Side-Chain Replacements in a Nanobody Against a Nostoc PadR Domain

The target was the transcription regulator PadR N-terminal domain-containing protein from Nostoc.

Target sequence: MNKDESEVFNLLKKAGPLRAVQIYETLHMGFHRLYPALHNLRKQGFIQGRKQPGNKLTYELTGLQPPK

Starting nanobody, numbered sequentially along the chain: QVQLQESGGGLVQAGGSLRLSCAASGRTSSILMMGWFRKAPGKEREFVAAIAWSSGDTYYADSVKGRFAFSRDNAKNTVYLQMNSLKPEDTAVYYCVASEDLVVPDDAALADYYWGQGTQVTVSS

Here is the predicted structure of the unmutated complex.
């Protein structure tokens, strides 16, 4: 897990489910960093997307722990 | 509530360039991102590029990175996709999309986008 992925994972661990816009604004992580981080965390099964009312998509931890 | 109109498609030889435009109208104040997807015959719909509306941050699919440039006109609700070094495999109908959320390309099936009609790009060898 790289630095950007760890920052996103730890934010979701602390804050619970967040929209991508909230992660973007909280971490000041632009698209070129945020999209690959979310992609890789999802591909590895550490996070999942969940559709909310009003066409909002949140990201949350699955409970799978990354190796250290 | 949002209408998208693409233009600029056409026929071009391999190695050539095209510039696609997308004009947004209607209730555009809630848009947080715009993007481009493409659909080639016999293939699934593919993400091409996205731009975060407020910051201008961009993201590109690996297949177009370094060849395509996505930009926004500050004075208009219009975005552009500059397509350079075109290849026959870039042949597709290109769709402009808009969202009221920041949507990761992998989650496109989970989100509702506003979609344009599409513009055909044909790259001949």
């Amino acid at each position: 897990m790289n630095k950007d992925e760890s920052e996103v994972f730890n934010l979701l661990k602390k804050a619970g489910p967040l929209r991508a816009v909230q992660i973007y604004e909280t971490l000041h992580m632009g698209f070129h960093r945020l999209y690959p981080a979310l992609h890789n965390l999802r591909k590895q099964g550490f996070i999942q997307g969940r559709k909310q009312p009003g066409n909002k998509l949140t990201y949350e931890l699955t409970g799978l722990q990354p190796p250290k | 509530q949002v209408q998208l109109q693409e233009s600029g498609g056409g026929l071009v030889q391999a190695g050539g360039s095209l510039r696609l435009s997308c004009a947004a109208s209607g209730r555009t104040s809630s848009i947080l991102m715009m993007g481009w997807f493409r659909k080639a015959p016999g293939k699934e719909r593919e993400f091409v590029a996205a731009i975060a509306w407020s910051s201008g941050d961009t993201y590109y699919a690996d297949s177009v990175k370094g060849r395509f440039a996505f930009s926004r006109d500050n004075a208009k609700n219009t975005v552009y996709l500059q397509m350079n070094s075109l290849k026959p495999e870039d042949t597709a109908v290109y769709y402009c999309v808009a969202s009221e959320d920041l949507v990761v390309p992998d989650d496109a099936a989970l989100a509702d986008y506003y979609w344009g009609q599409g513009t055909q790009v044909t790259v001949s060898s």

All structures and outcomes were computed, and none was measured by experiment.

The first mutant carried V104->L in CDR3, where valine packed against target Y35 and L38. Predicted affinity was about unchanged from the baseline, which at this stage was the starting nanobody. Leucine met the same residues, so its extra carbon apparently added little.

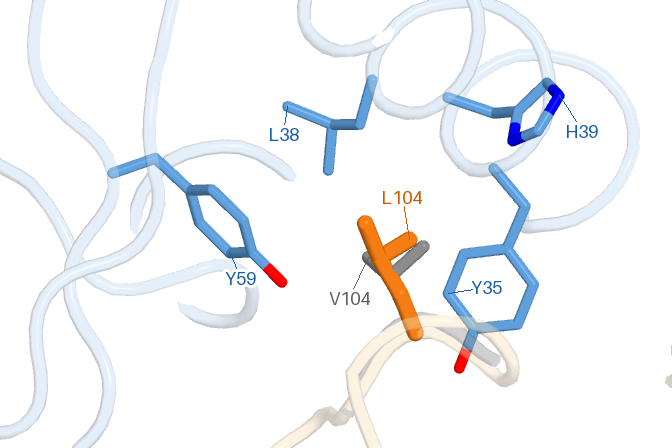
V104->L beside target Y35, L38, H39 and Y59, with the old side chain gray, the new one orange and target residues blue. Only one of the repeated predictions is pictured each time, with dashes for its possible hydrogen bonds; the description keeps to bonds found in a majority of the models.

V103->S and D107->P were made together in CDR3. The V103 backbone had hydrogen-bonded to target Y35, while D107 formed a salt bridge with target R42, hydrogen-bonded to target Y59 and packed against L57. Predicted binding fell. The complex could not be modelled with confidence, and the two effects could not be separated.

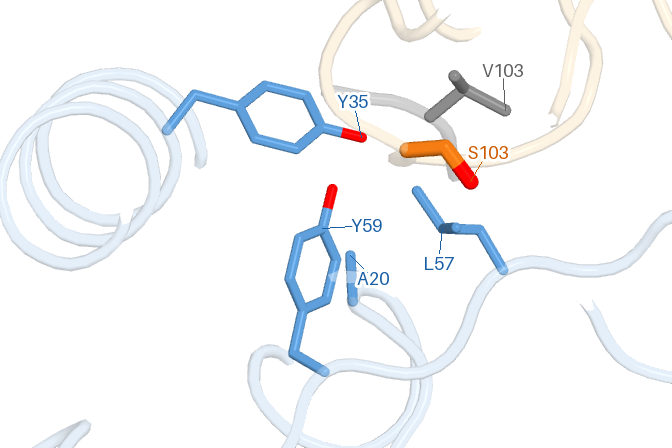
V103->S with target A20, Y35, L57 and Y59.

In CDR2, A52->V enlarged a residue resting on target F31. The modelled complex appeared about as stable as the baseline. Valine also reached target Y24, but the V103 hydrogen bond disappeared, perhaps cancelling any gain.

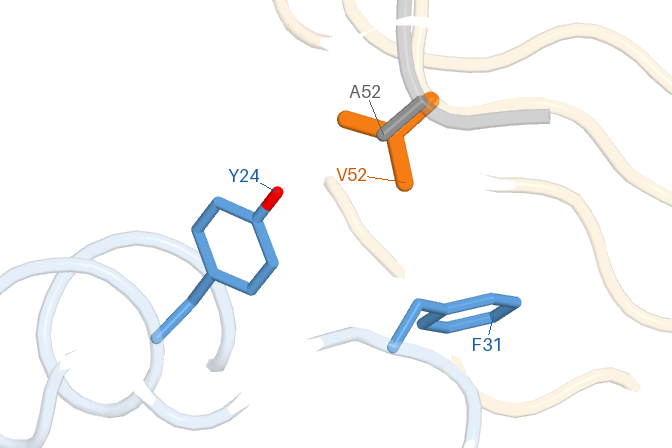
A52->V with target Y24 and F31.

A109->G removed a CDR3 methyl group that had no lasting contact with the target. The computed effect was neutral. Glycine made no contact either, and a new hydrogen bond from binder D112 to target N55 brought no evident benefit.

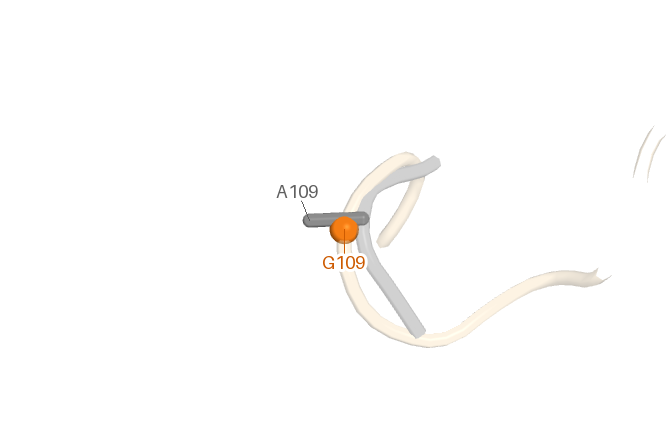
A109->G, with no target residue near enough to draw.

S55->H replaced a CDR2 serine that hydrogen-bonded to target Y24. This left predicted affinity much as it was. Histidine packed against Y24 instead, suggesting that the serine's bond was replaceable.

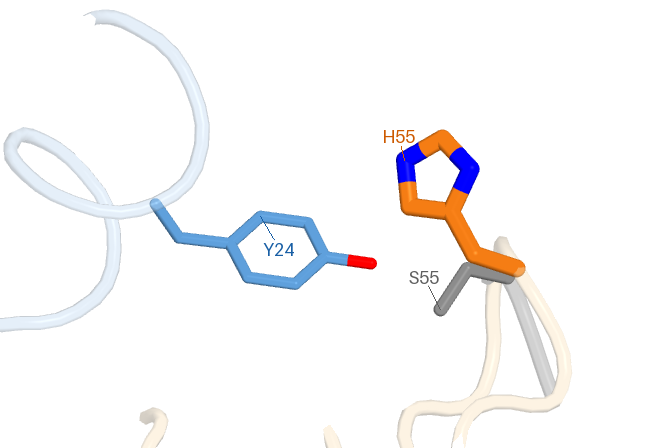
S55->H with target Y24.

The next mutant combined L32->F in CDR1 with V103->I. L32 had only grazed target R19 and V21, and V103 bonded through its backbone to target Y35. The pair was predicted to bind far better and became the baseline. F32 packed against target V21 and Y24, while I103 kept the backbone bond. Binder M33 now met target F31, and binder D101 moved its hydrogen bond from the backbone of target L57 to that of V21. An aromatic ring plausibly suited this hydrophobic helix surface, although neither replacement was tested alone.

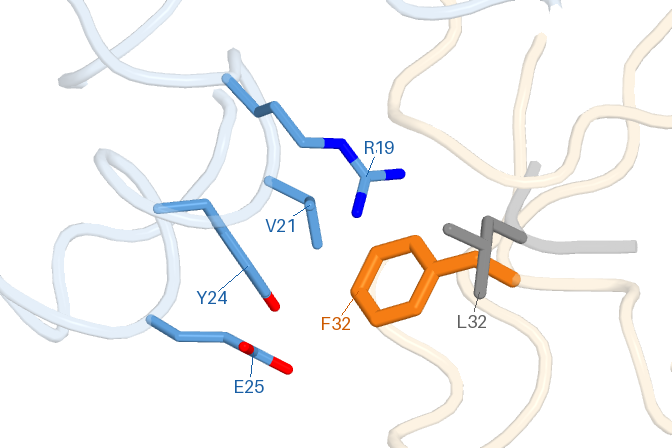
L32->F with target R19, V21, Y24 and E25.

A108->G altered a CDR3 residue with no steady target contact. With this replacement, predicted affinity was higher, and it was kept. Glycine made no contact, and the salt bridge from binder D101 to target R19 was lost, so the contacts did not explain the gain. Glycine may have allowed a more comfortable loop conformation.

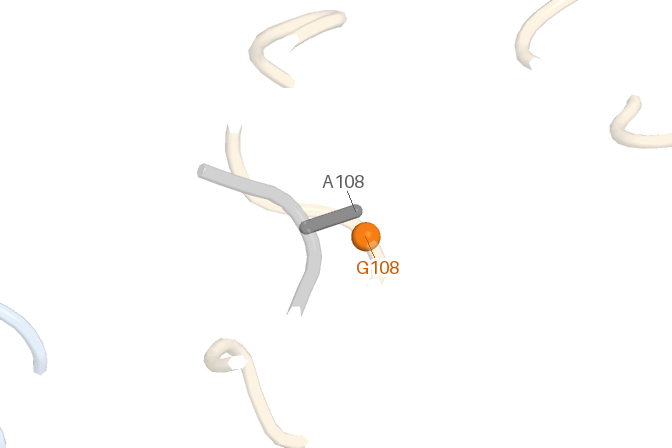
A108->G, with no target residue within drawing range.

D107->P was then tested alone, removing the aspartate that engaged target R42, L57 and Y59. Computed binding dropped sharply. Proline held no steady contact. It could supply neither the charge nor the side-chain hydrogen bond, and its ring may also have strained the loop.

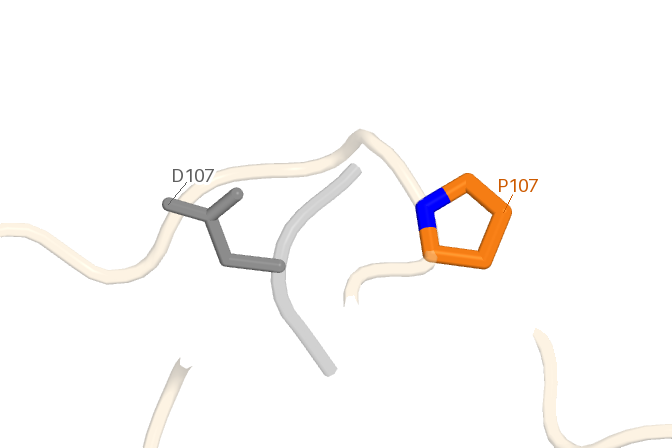
D107->P, with the old binder laid onto the new pose and no target residue near enough to draw.

D101->K reversed the charge of a CDR3 residue that packed against target V21 and hydrogen-bonded to its backbone. The modelled complex appeared far less stable than the baseline. Lysine found no steady partner, the binder shifted, and its F32 lost contact with V21. An amine probably could not stand in for the carboxylate as a hydrogen-bond acceptor, and target R19 may have repelled it.

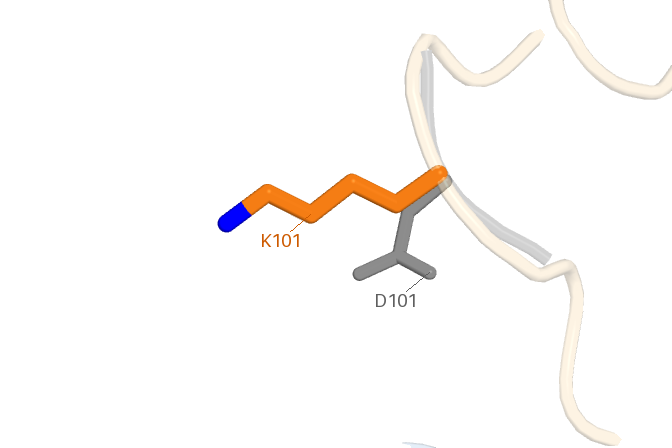
D101->K, with the old binder superposed on the new pose and no target residue within drawing range.

V104->L was tried again on the current baseline, where valine only brushed target A20, Y35 and Y59. The computed effect was favorable, and the replacement was carried forward. Leucine packed against target Y35, L38 and Y59, and binder D106 gained a salt bridge with target R42. The longer side chain seemingly closed a gap absent from the starting design, where valine already reached L38. The worth of a replacement can thus depend on those made before it.

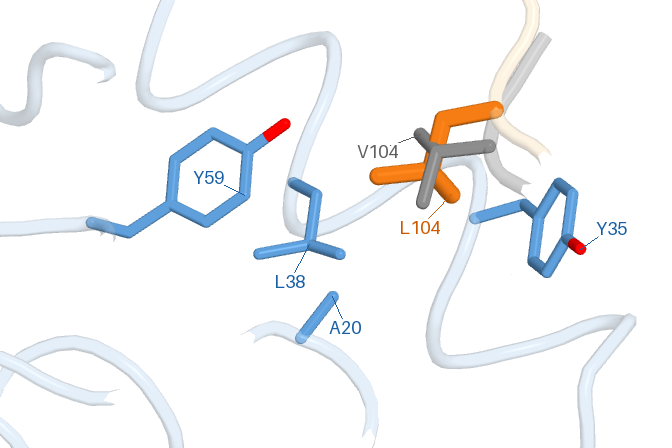
V104->L with target A20, Y35, L38 and Y59.

L110->F replaced a CDR3 leucine that packed against target L57 and hydrogen-bonded through its backbone to K51. It increased predicted affinity and joined the baseline. Yet phenylalanine made no steady target contact, and binder D107 lost its bridge to R42. Elsewhere, framework F47 reached target Y35, binder E100 formed a salt bridge with target K56, and binder D101 packed against R19. The benefit was probably indirect, arising from a resettling of the loop.

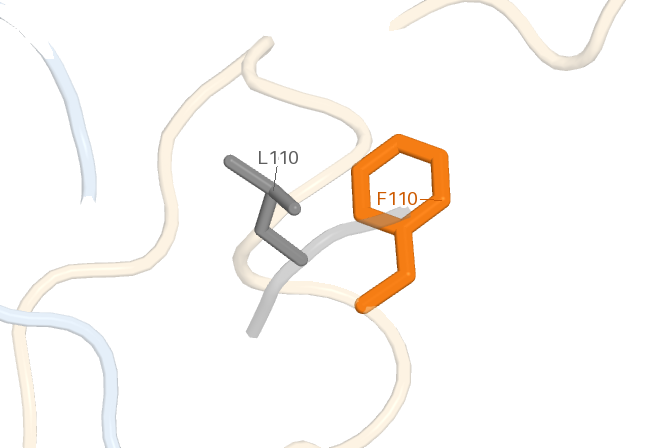
L110->F, with the old binder laid onto the new pose and no target residue near enough to draw.

L102->I changed the branching of a CDR3 side chain nestled among target A20, V21, Y24, F31 and Y35. This mutant was predicted to bind far more weakly than the baseline. Isoleucine no longer reached Y24, and binder L104 lost its packing against Y35 and L38. Since the two isomers are alike in size and hydrophobicity, the site appeared to select for shape.

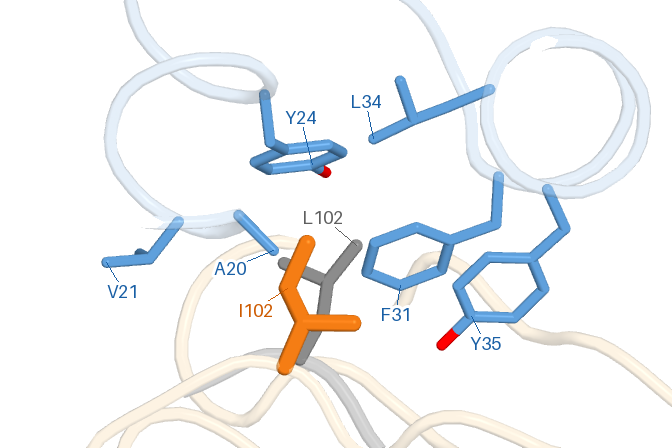
L102->I with target A20, V21, Y24, F31, L34 and Y35.

A52->V was next paired with E100->D in CDR3. A52 rested on target F31, and E100 formed salt bridges with target R19 and K56. With both replacements, predicted affinity was much lower. V52 touched Y24 in place of F31, and the shorter D100 held only R19. Either could have contributed, since A52->V had been neutral only in a different background.

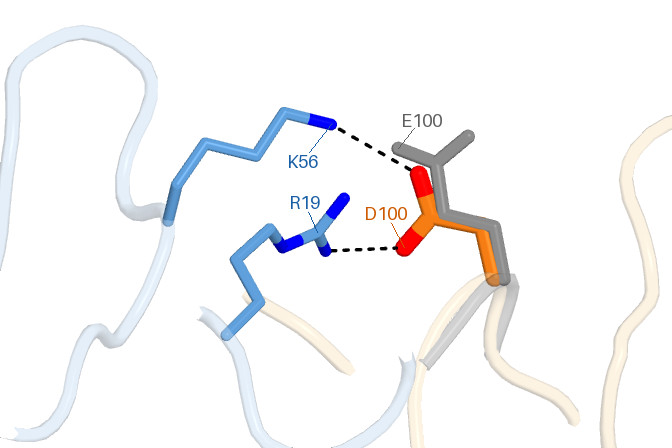
E100->D with target R19 and K56.

A111->Q lengthened a CDR3 residue that packed against target N55. Computed binding declined. Glutamine lay against target L57 instead, while the E100 bridge to K56 and the L104 contact with L38 were lost. The larger polar side chain may have displaced the loop.

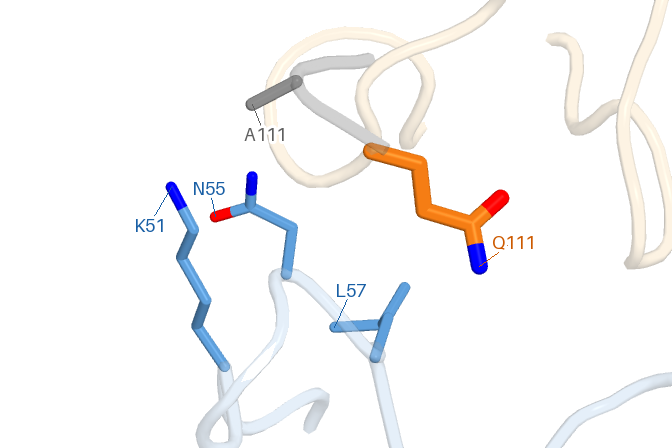
A111->Q with target K51, N55 and L57.

F32->Y added a hydroxyl to the binder ring lying on target V21 and Y24. The modelled complex appeared much less stable. Tyrosine kept that packing and even hydrogen-bonded to target E25, but binder E100 lost K56 and binder F47 lost Y35. The new bond may not have repaid the cost of stripping water from the polar groups and adjusting the fit.

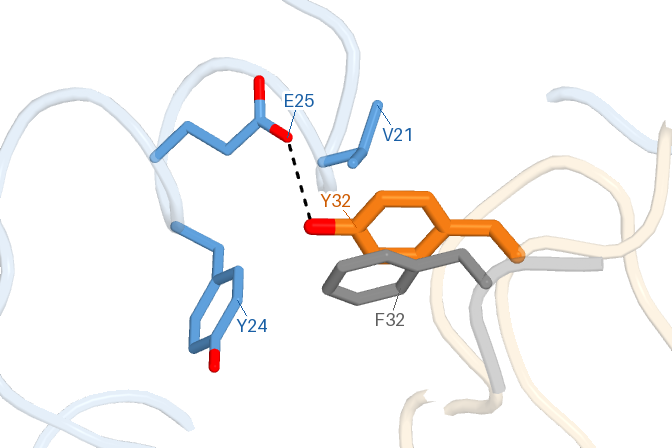
F32->Y with target V21, Y24 and E25.

Y59->L replaced the binder's CDR2 tyrosine, which spanned target F31, H32 and Y35. The computed effect was strongly unfavorable. Leucine touched only Y35, and binder D101 lost its bridge to R19. An aliphatic side chain apparently could not cover this aromatic patch as the flat ring had.

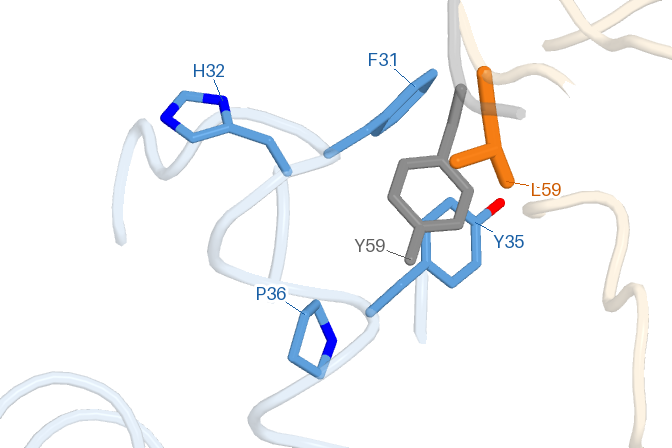
Binder Y59->L with target F31, H32, Y35 and P36.

W53->R changed a CDR2 tryptophan with no steady target contact. It decreased predicted affinity. Arginine made no contact either, although binder F47 lost target Y35 and binder L104 lost L38. The cause was unclear, but tryptophan may have supported the binder's own loops.

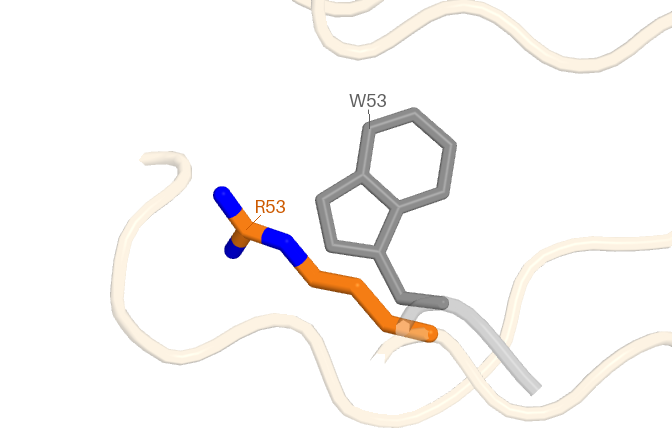
W53->R, with no target residue within drawing range.

S55->G was combined with E100->D. S55 no longer made steady target contact, whereas E100 bridged target R19 and K56. The mutant was predicted to underperform the baseline. G55 made no contact, and D100 again held only R19. The repeated loss of K56 suggested that glutamate's reach mattered, though E100->D was never isolated.

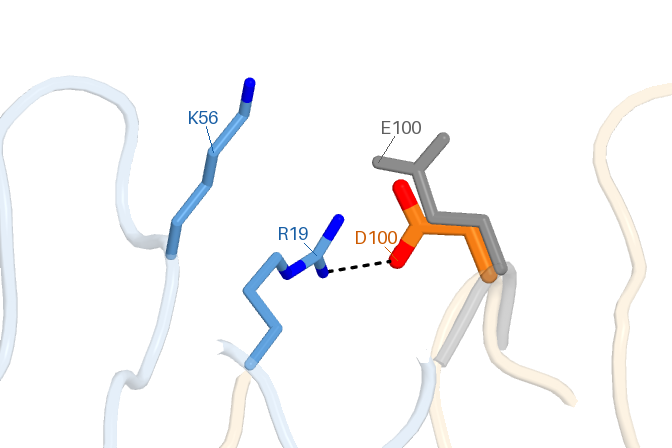
E100->D beside target R19 and K56.

Y59->G removed the binder side chain covering target F31, H32 and Y35. Without it, predicted affinity was far lower. Glycine scarcely met F31 and Y35, and binder L102 and L104 also lost Y35. Together with the leucine result, this implied that the ring both covered the patch and helped seat CDR3.

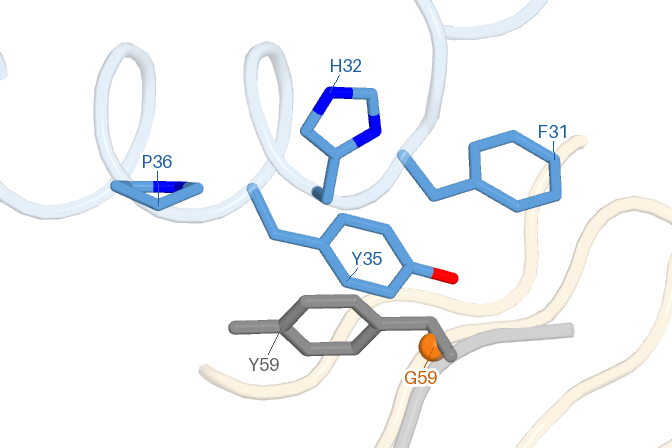
Binder Y59->G with target F31, H32, Y35 and P36.

The best design carried L32->F, V103->I, V104->L, A108->G and L110->F. Its interface was modelled with confidence, and it was predicted to bind far better than the starting nanobody.

Final sequence: QVQLQESGGGLVQAGGSLRLSCAASGRTSSIFMMGWFRKAPGKEREFVAAIAWSSGDTYYADSVKGRFAFSRDNAKNTVYLQMNSLKPEDTAVYYCVASEDLILPDDGAFADYYWGQGTQVTVSS

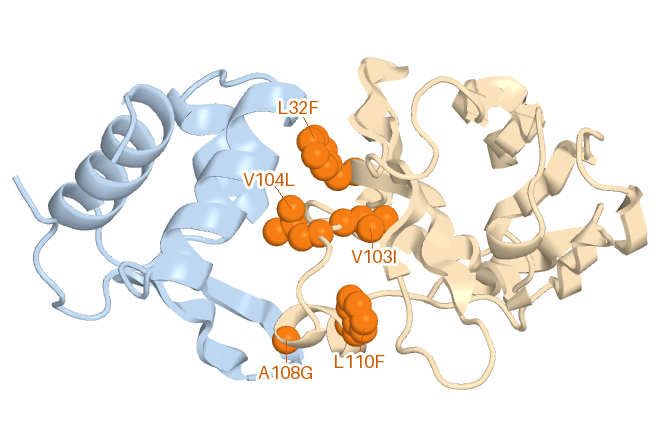
The whole final complex, with the target pale blue, the binder pale orange and side chains that differ from the start as orange spheres.

The predictions favored a closely fitted hydrophobic cover over the target's helices. This meant phenylalanine at binder position 32 against V21 and Y24, tyrosine at 59 across F31, H32 and Y35, leucine at 102 among A20, V21, Y24, F31 and Y35, and leucine at 104 against Y35, L38 and target Y59. Around this core they favored acidic residues, with binder E100, D101 and D112 facing target R19 and K56, and binder D106 facing R42. A small residue at 111 was preferred, as were W53, G108 and F110, despite their lack of steady target contact.

The predictions disfavored lysine at binder position 101, proline at 107, isoleucine at 102, a hydroxyl on the ring at 32 and loss of the ring at 59. Less certainly, they argued against shortening E100. Even a chemically conservative replacement, or one that added a hydrogen bond, could weaken predicted binding when neighboring contacts gave way.